The target is a LuxR family transcriptional regulator from the Terrabacteria group, possibly a single domain of it: MGAAGFEAVAAASPATPTAPEPSLRDTLEARCAEVSAARSLSPREAEVLVYLARGFTPAYIAKSLVLSISTVRTHVRNIYRKLNVNKREELLHLIDEE

The starting nanobody, numbered sequentially along the chain: QVQLVESGGGLVQPGGSLRLSCAASGFTFSDDDMAWFRQAPGKEREGVSWLSLEDGGTTYVDSVKDRFTISRHNANNTVYLQMNMLKPEDTAIYYCAAEAIIDVGDDFELTIYWGQGTQVTVSS

Backbone model:
């Protein structure tokens, strides 16, 4: 079984060591990558998007990425514009959608 | 409070030109974007052009490239849209907008401030 809900050689039965399930973070990062590609985010905007989706504040993002708070503000504005959202709650809903 | 006042709309023949103005006041964030949107009869409002107040970068939708120019007056928070080679399909209400990021607690939110709009009609 294999693809969009059917996959694999794996699912059934044997007591093989289960592959580590994708962490919630890994699944979130994959979804963010899809959104970034679909909405033509720049590489830096795509990186900031992952931080936003993980729940980090703009101040933490600035510190973590060694950016000024003003630069983070610009990235967040561009992300929100490209995603057609106005705040984090709306961004998270979009990430959770198909 | 942010206020945006558009002017310069009117009736013009195909191939003509108009310059729209947007006077902004109460503006508190210097690194926000200014924009022009338009709404044609029976259609949804659509973005036309954007000007970054941070670096002066401009963006246009394809249908107006090389015909429309967004610009800024240095001293008085006025943004212009020069519209050349106007076509009947450019007929719309044109809105000035300011796209601002505001602080809400420890987070950022996008707020869009809208002007009341100015009518542009391109008709022979």
């Amino acid at each position: 079984m294999g693809a969009a809900g059917f996959e694999a050689v794996a699912a059934a039965s044997p007591a093989t060591p289960t592959a580590p399930e994708p962490s919630l973070r890994d699944t979130l990062e994959a979804r963010c990558a899809e959104v970034s590609a679909a909405r033509s985010l720049s590489p830096r905007e795509a990186e900031v998007l992952v931080y936003l989706a993980r729940g980090f504040t703009p101040a933490y993002i600035a510190k973590s990425l060694v950016l000024s708070i003003s630069t983070v503000r610009t990235h967040v504005r561009n992300i929100y514009r490209k995603l057609n959202v106005n705040k984090r709650e709306e961004l998270l809903h979009l990430i959770d959608e198909e | 409070q942010v206020q945006l006042v558009e002017s310069g709309g009117g009736l013009v023949q195909p191939g003509g030109s108009l310059r729209l103005s947007c006077a902004a006041s109460g503006f508190t964030f210097s690194d926000d974007d200014m924009a022009w949107f338009r709404q044609a009869p029976g259609k949804e409002r659509e973005g036309v052009s954007w000007l970054s107040l941070e670096d002066g970068g401009t963006t246009y939708v394809d249908s107006v490239k090389d015909r429309f120019t967004i610009s800024r007056h240095n001293a008085n928070n006025t943004v212009y849209l020069q519209m050349n080679m106007l076509k009947p399909e450019d007929t719309a209400i044109y809105y000035c907008a300011a796209e601002a990021i505001i602080d809400v607690g420890d987070d950022f939110e996008l707020t869009i401030y809208w002007g009341q709009g100015t009518q542009v009609t391109v008709s022979s």

All structures and changes in binding described here were computed, and none was checked by experiment.

The first round made Asp31Asn/Phe108Tyr in the nanobody. Asp31, in CDR1, lay against the target's Arg73 and made a backbone hydrogen bond to Arg77, while Phe108, in CDR3, covered the target's Pro58, Ile69, Val72, Arg73 and Val76. Computed binding went down sharply, and no reliable pose emerged. Losing a charge beside two arginines could have been responsible, as could adding a hydroxyl to a largely nonpolar patch.

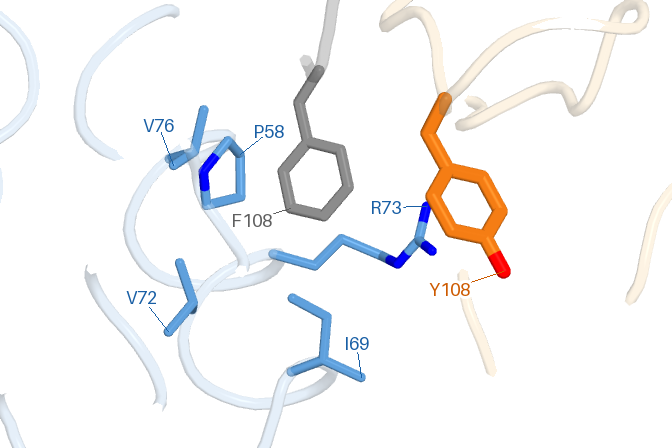
Phe108Tyr laid onto the earlier pose by Pro58, Ile69, Val72, Arg73 and Val76, with the old side chain gray, the new one orange and target residues blue. Throughout, dashed lines are the polar contacts of just the one model drawn; the discussion ignores those that don't recur across predictions.

Next came Asp32Tyr/Ser52Asp/Glu109Ile/Leu110Phe. Asp32 grazed the target's Arg77, and Ser52 had no regular partner. Glu109 rested on the target's Lys87, and Leu110 on Tyr80 and Asn86, with a main-chain hydrogen bond to the latter. The set was predicted to weaken binding. Phe110 added contact with Arg77, but Ile109 only brushed Asn86, and the nanobody's Asp33, Glu54 and Ile101 each lost a polar link, which may have outweighed the extra packing.

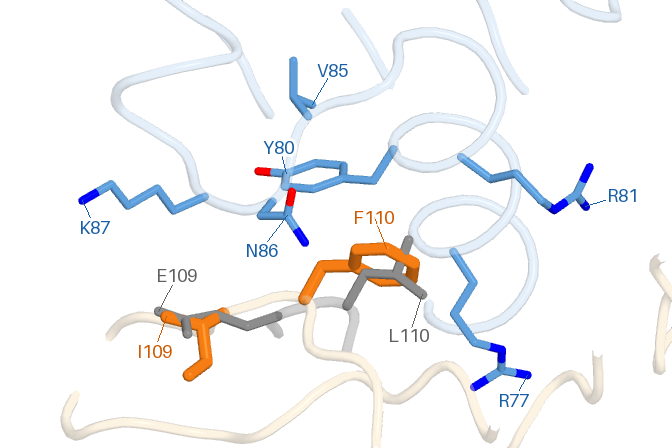
Leu110Phe and Glu109Ile near the target's Arg77, Tyr80, Asn86 and Lys87.

Ser30Asp/Glu54Leu changed a CDR1 serine with no lasting contact and a CDR2 glutamate that hydrogen-bonded to the target's Thr74. Computed binding went up, and this became the working design. Asp30 stayed free and Leu54 hardly reached Thr74, but the nanobody's Asp32 gained a salt bridge to Arg77. Negative charge may have been more useful in CDR1, near the target's arginines.

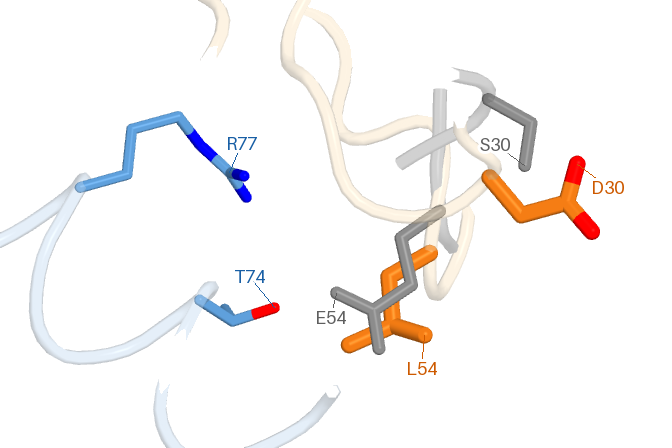
Glu54Leu and Ser30Asp with the target's Thr74 and Arg77.

In Asp31Asn/Leu54Ala/Glu99Asp/Asp107Asn, the three original acids formed salt bridges with the target's Arg73, Arg81 and Arg88, respectively. Asp31 also hydrogen-bonded to Ser70 and Arg77, and Leu54 skimmed Thr74. The combination was computed to be strongly unfavorable and gave no trustworthy pose. Neutralizing two acids and shortening a third probably cost too much charge pairing.

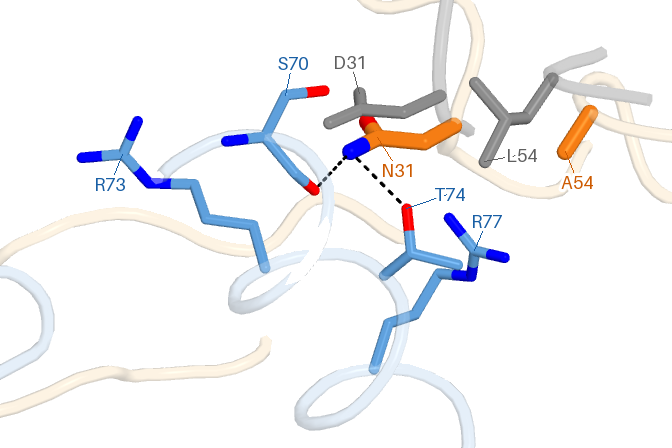
Asp31Asn and Leu54Ala by the target's Ser70, Arg73, Thr74 and Arg77.

Asp32Tyr/Asp103Glu altered two salt-bridging residues, paired with the target's Arg77 and Arg73, respectively. Computed binding fell steeply. Glu103 kept its bridge, but Tyr32 made only glancing contact with Arg77, and the nanobody's Asp31 lost its hydrogen bond to Ser70. A disturbed CDR1 seemed the likelier cause.

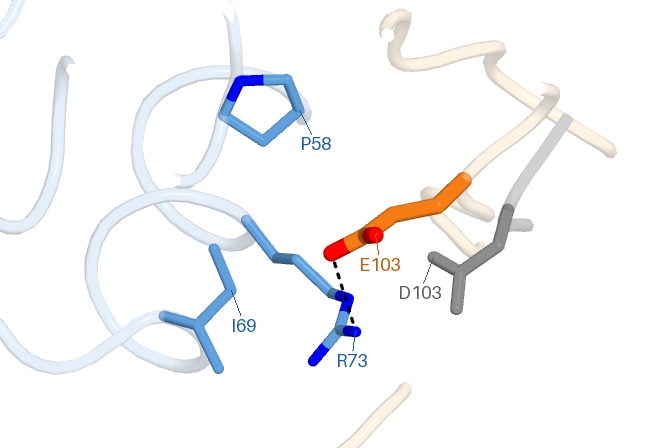
Asp103Glu with the target's Pro58, Ile69 and Arg73.

The following round tried Phe29Ser/Ser52Asn/Asp103Glu/Glu109Ile. Neither Phe29 nor Ser52 had held a contact, while Asp103 paired with the target's Arg73 and Glu109 leaned on Lys87. These swaps were predicted to strengthen binding and entered the working design. The longer Glu103 reached Pro58 while keeping its bridge, Ile109 stayed on Lys87, and Ser29 and Asn52 made light contacts. The nanobody's Ile101 gained Tyr80, although Asp32 and Asp107 lost their salt bridges. Broader packing may have helped, but Glu103 and Ile109 had both appeared in unfavorable sets, so neither could take the credit alone.

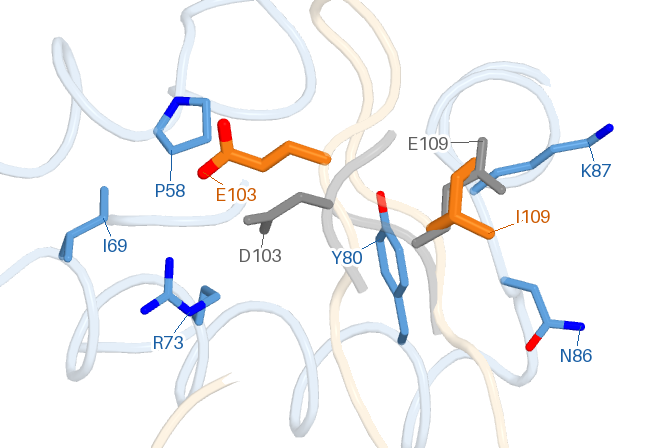
Glu109Ile and Asp103Glu near the target's Pro58, Arg73, Asn86 and Lys87.

Asp32Trp/Asp107Tyr/Ile109Glu/Leu110Val followed. Asp32 now just brushed the target's Arg77, Asp107 hydrogen-bonded to the Arg88 backbone, Ile109 lay on Lys87, and Leu110 spanned Arg77, Tyr80 and Asn86. A large drop in binding was predicted. The pose shifted, with Tyr107 reaching Gly55, Thr57 and Pro58, the shorter Val110 retaining only Asn86, and Trp32 finding no partner. The nanobody's Asp31 lost contacts with Ser70, Arg73 and Arg77, suggesting that the new CDR3 contacts came at CDR1's expense.

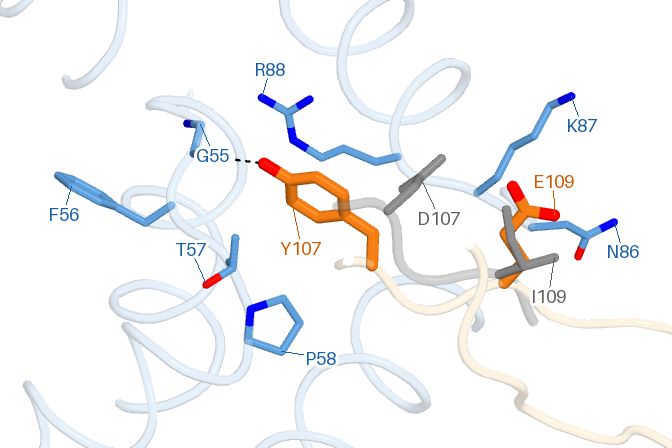
Asp107Tyr and Ile109Glu among the target's Gly55, Thr57, Pro58, Lys87 and Arg88.

Glu99Leu/Ala100Val, in CDR3, replaced an acid bridged to the target's Arg81 and an alanine with no stable contact. The pair was computed to be favorable and was carried forward. Leu99 settled against Arg77, plausibly along the nonpolar stem of its side chain, while Val100 made no regular contact. The nanobody's Asp33 also let go of Arg81, but Asp107 regained its bridge to Arg88 and Phe108 picked up Arg73. Pairing with Arg81 appeared dispensable.

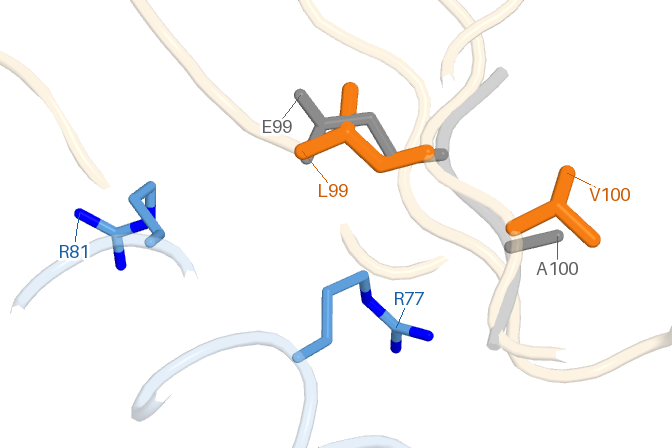
Glu99Leu and Ala100Val with the target's Arg77 and Arg81.

With Ile101Leu/Asp107Val, the isoleucine had been lying across the target's Arg73, Arg77 and Tyr80, and the aspartate holding Arg88 by both backbone and side chain. Computed binding went far down, leaving no dependable pose. Valine could not supply the salt bridge, and leucine's different branching may have compounded the loss.

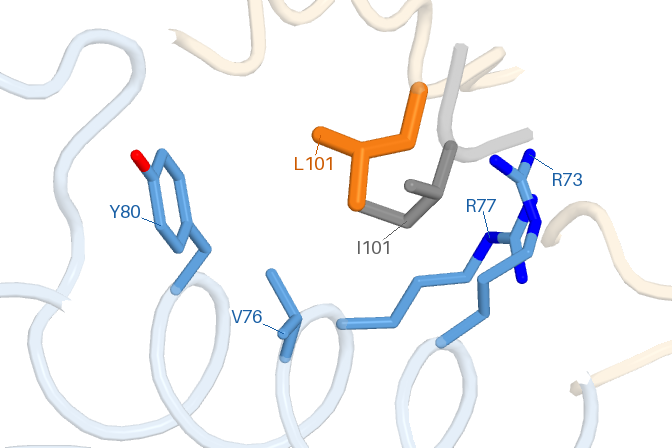
Ile101Leu by the target's Arg73, Val76, Arg77 and Tyr80.

Asp31Glu/Asp107Gly involved the acid linking the target's Ser70, Arg73 and Arg77 and the one holding Arg88. It was predicted to weaken binding greatly, and the complex could not be placed with confidence. Glycine removed a charged side chain and may have loosened CDR3, while glutamate may have been too long for the network at position 31.

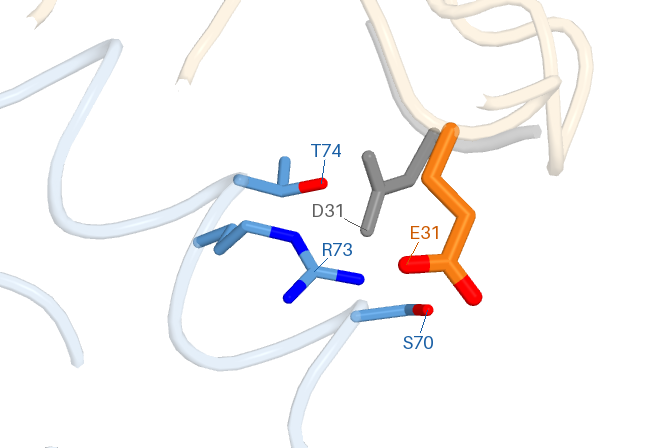
Asp31Glu laid onto the earlier pose near the target's Ser70, Arg73 and Thr74.

Leu99Glu/Glu103Asp reverted two residues, the leucine resting on the target's Arg77 and the glutamate engaging Pro58 and Arg73. Computed binding went down. The nanobody's Glu99 and Asp33 both bridged Arg81 again, but Asp103 had no persistent contact and Ile101 left Tyr80. Recovering Arg81 apparently did not make up for those losses.

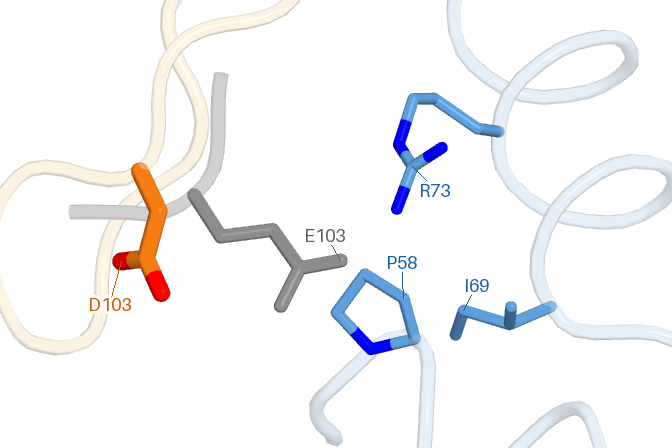
Glu103Asp near the target's Pro58, Ile69 and Arg73.

Both residues changed in Asp33Arg/Ile101Val touched the target's Arg77, Asp33 through a salt bridge and Ile101 while also contacting Arg73 and Tyr80. The result was computed to be highly unfavorable, with no credible pose. An arginine facing Arg77 would be expected to repel it, and valine offered less surface for packing.

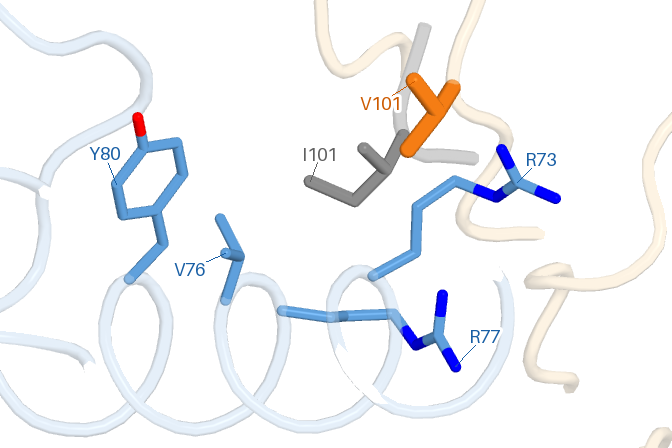
Ile101Val laid onto the earlier pose by the target's Arg73, Val76, Arg77 and Tyr80.

Asp33Asn/Leu110Val took up the same Arg77 partner along with the leucine on the target's Tyr80 and Asn86. Predicted binding dropped heavily, and the pose was uncertain. Asparagine kept the size of aspartate without its charge, and valine was probably too short to reach Tyr80.

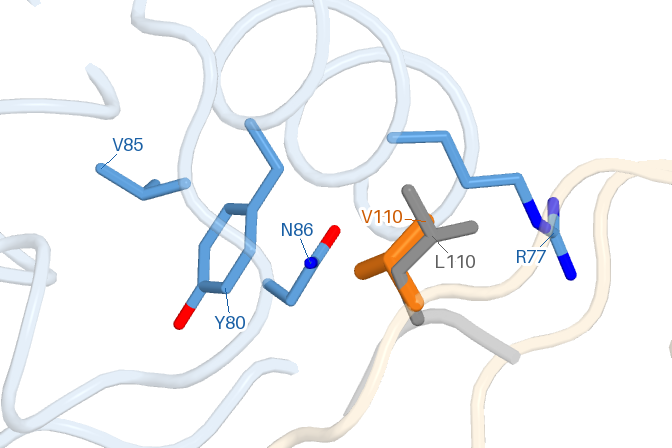
Leu110Val with the target's Arg77, Tyr80, Val85 and Asn86.

In Thr59Trp/Ile109Leu, the CDR2 threonine had grazed the target's Arg81 and the isoleucine had rested on Lys87. The swaps were predicted to weaken binding markedly. Trp59 found no partner and Leu109 kept Lys87, while the nanobody's Asp31 lost its Ser70 hydrogen bond and Phe108 its Arg73 contact. These modest changes did not explain so large a fall.

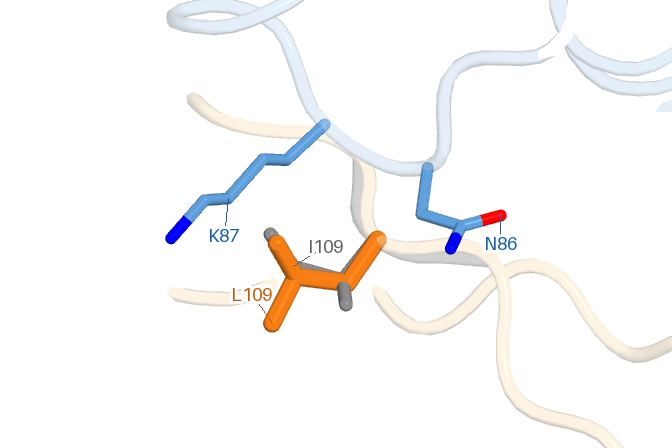
Ile109Leu beside the target's Asn86 and Lys87.

Leu99Ser/Ile101Leu exchanged two side chains that lay against the target's Arg77, with Ile101 also on Arg73 and Tyr80. Computed binding went down a long way. Ser99 scarcely touched Arg77, and Leu101 traded it for Val76. The nanobody's Ser29 and Asp32 gained polar links to Arg73, but Glu103 lost its own. Thinner nonpolar cover on Arg77 was a plausible cause.

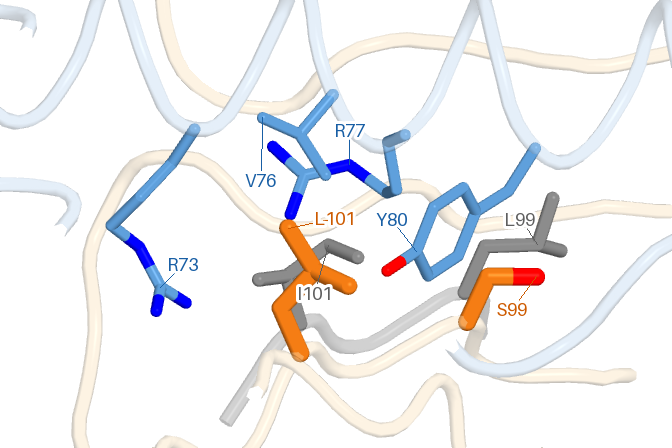
Ile101Leu and Leu99Ser with the target's Arg73, Val76, Arg77 and Tyr80.

Ile102Val/Leu110Phe combined a position without regular contacts and the leucine on the target's Tyr80 and Asn86. It was computed to be very unfavorable. Phe110 kept those contacts and added Arg77, and Val102 stayed free, so the contacts did not account for the result. Ring bulk or an altered CDR3 shape might have mattered.

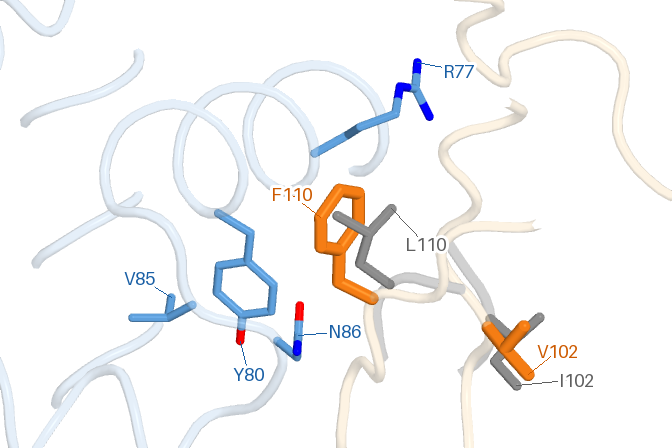
Leu110Phe and Ile102Val near the target's Arg77, Tyr80, Val85 and Asn86.

The best design carried Phe29Ser/Ser30Asp/Ser52Asn/Glu54Leu/Glu99Leu/Ala100Val/Asp103Glu/Glu109Ile. It had a confidently modelled interface and was predicted to bind much more strongly than the starting nanobody.

Its sequence: QVQLVESGGGLVQPGGSLRLSCAASGFTSDDDDMAWFRQAPGKEREGVSWLNLLDGGTTYVDSVKDRFTISRHNANNTVYLQMNMLKPEDTAIYYCAALVIIEVGDDFILTIYWGQGTQVTVSS

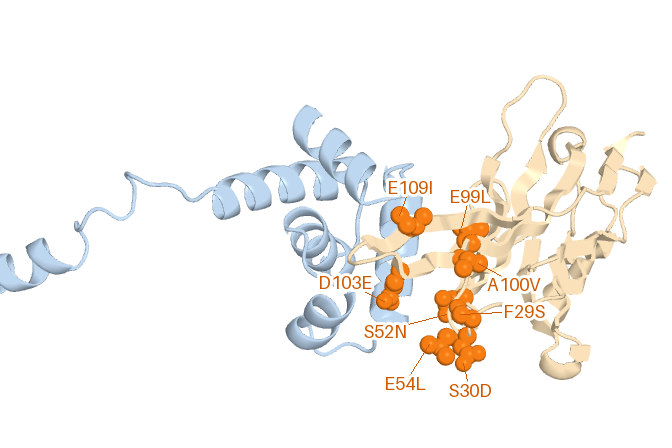
The whole complex, with the target pale blue, the nanobody pale orange and the side chains that differ from the start as orange spheres.

Overall, the predictions favored acids facing the target's arginines: the nanobody's Asp31 and Glu103 at Arg73, Asp33 at Arg77, and Asp107 at Arg88. Salt bridges to Arg81 seemed optional. They also favored closely fitted nonpolar side chains, with Leu99 and Ile101 on the target's Arg77, Phe108 across Pro58, Val72, Val76 and Tyr80, Ile109 on Lys87, and Leu110 on Tyr80 with its main chain bonded to Asn86. They disfavored neutralizing or reversing the acids at nanobody positions 31, 33 and 107, placing aromatics at 32, and reshaping Ile101, Phe108 or Leu110. Since every round combined swaps, these preferences remained inferences rather than isolated effects.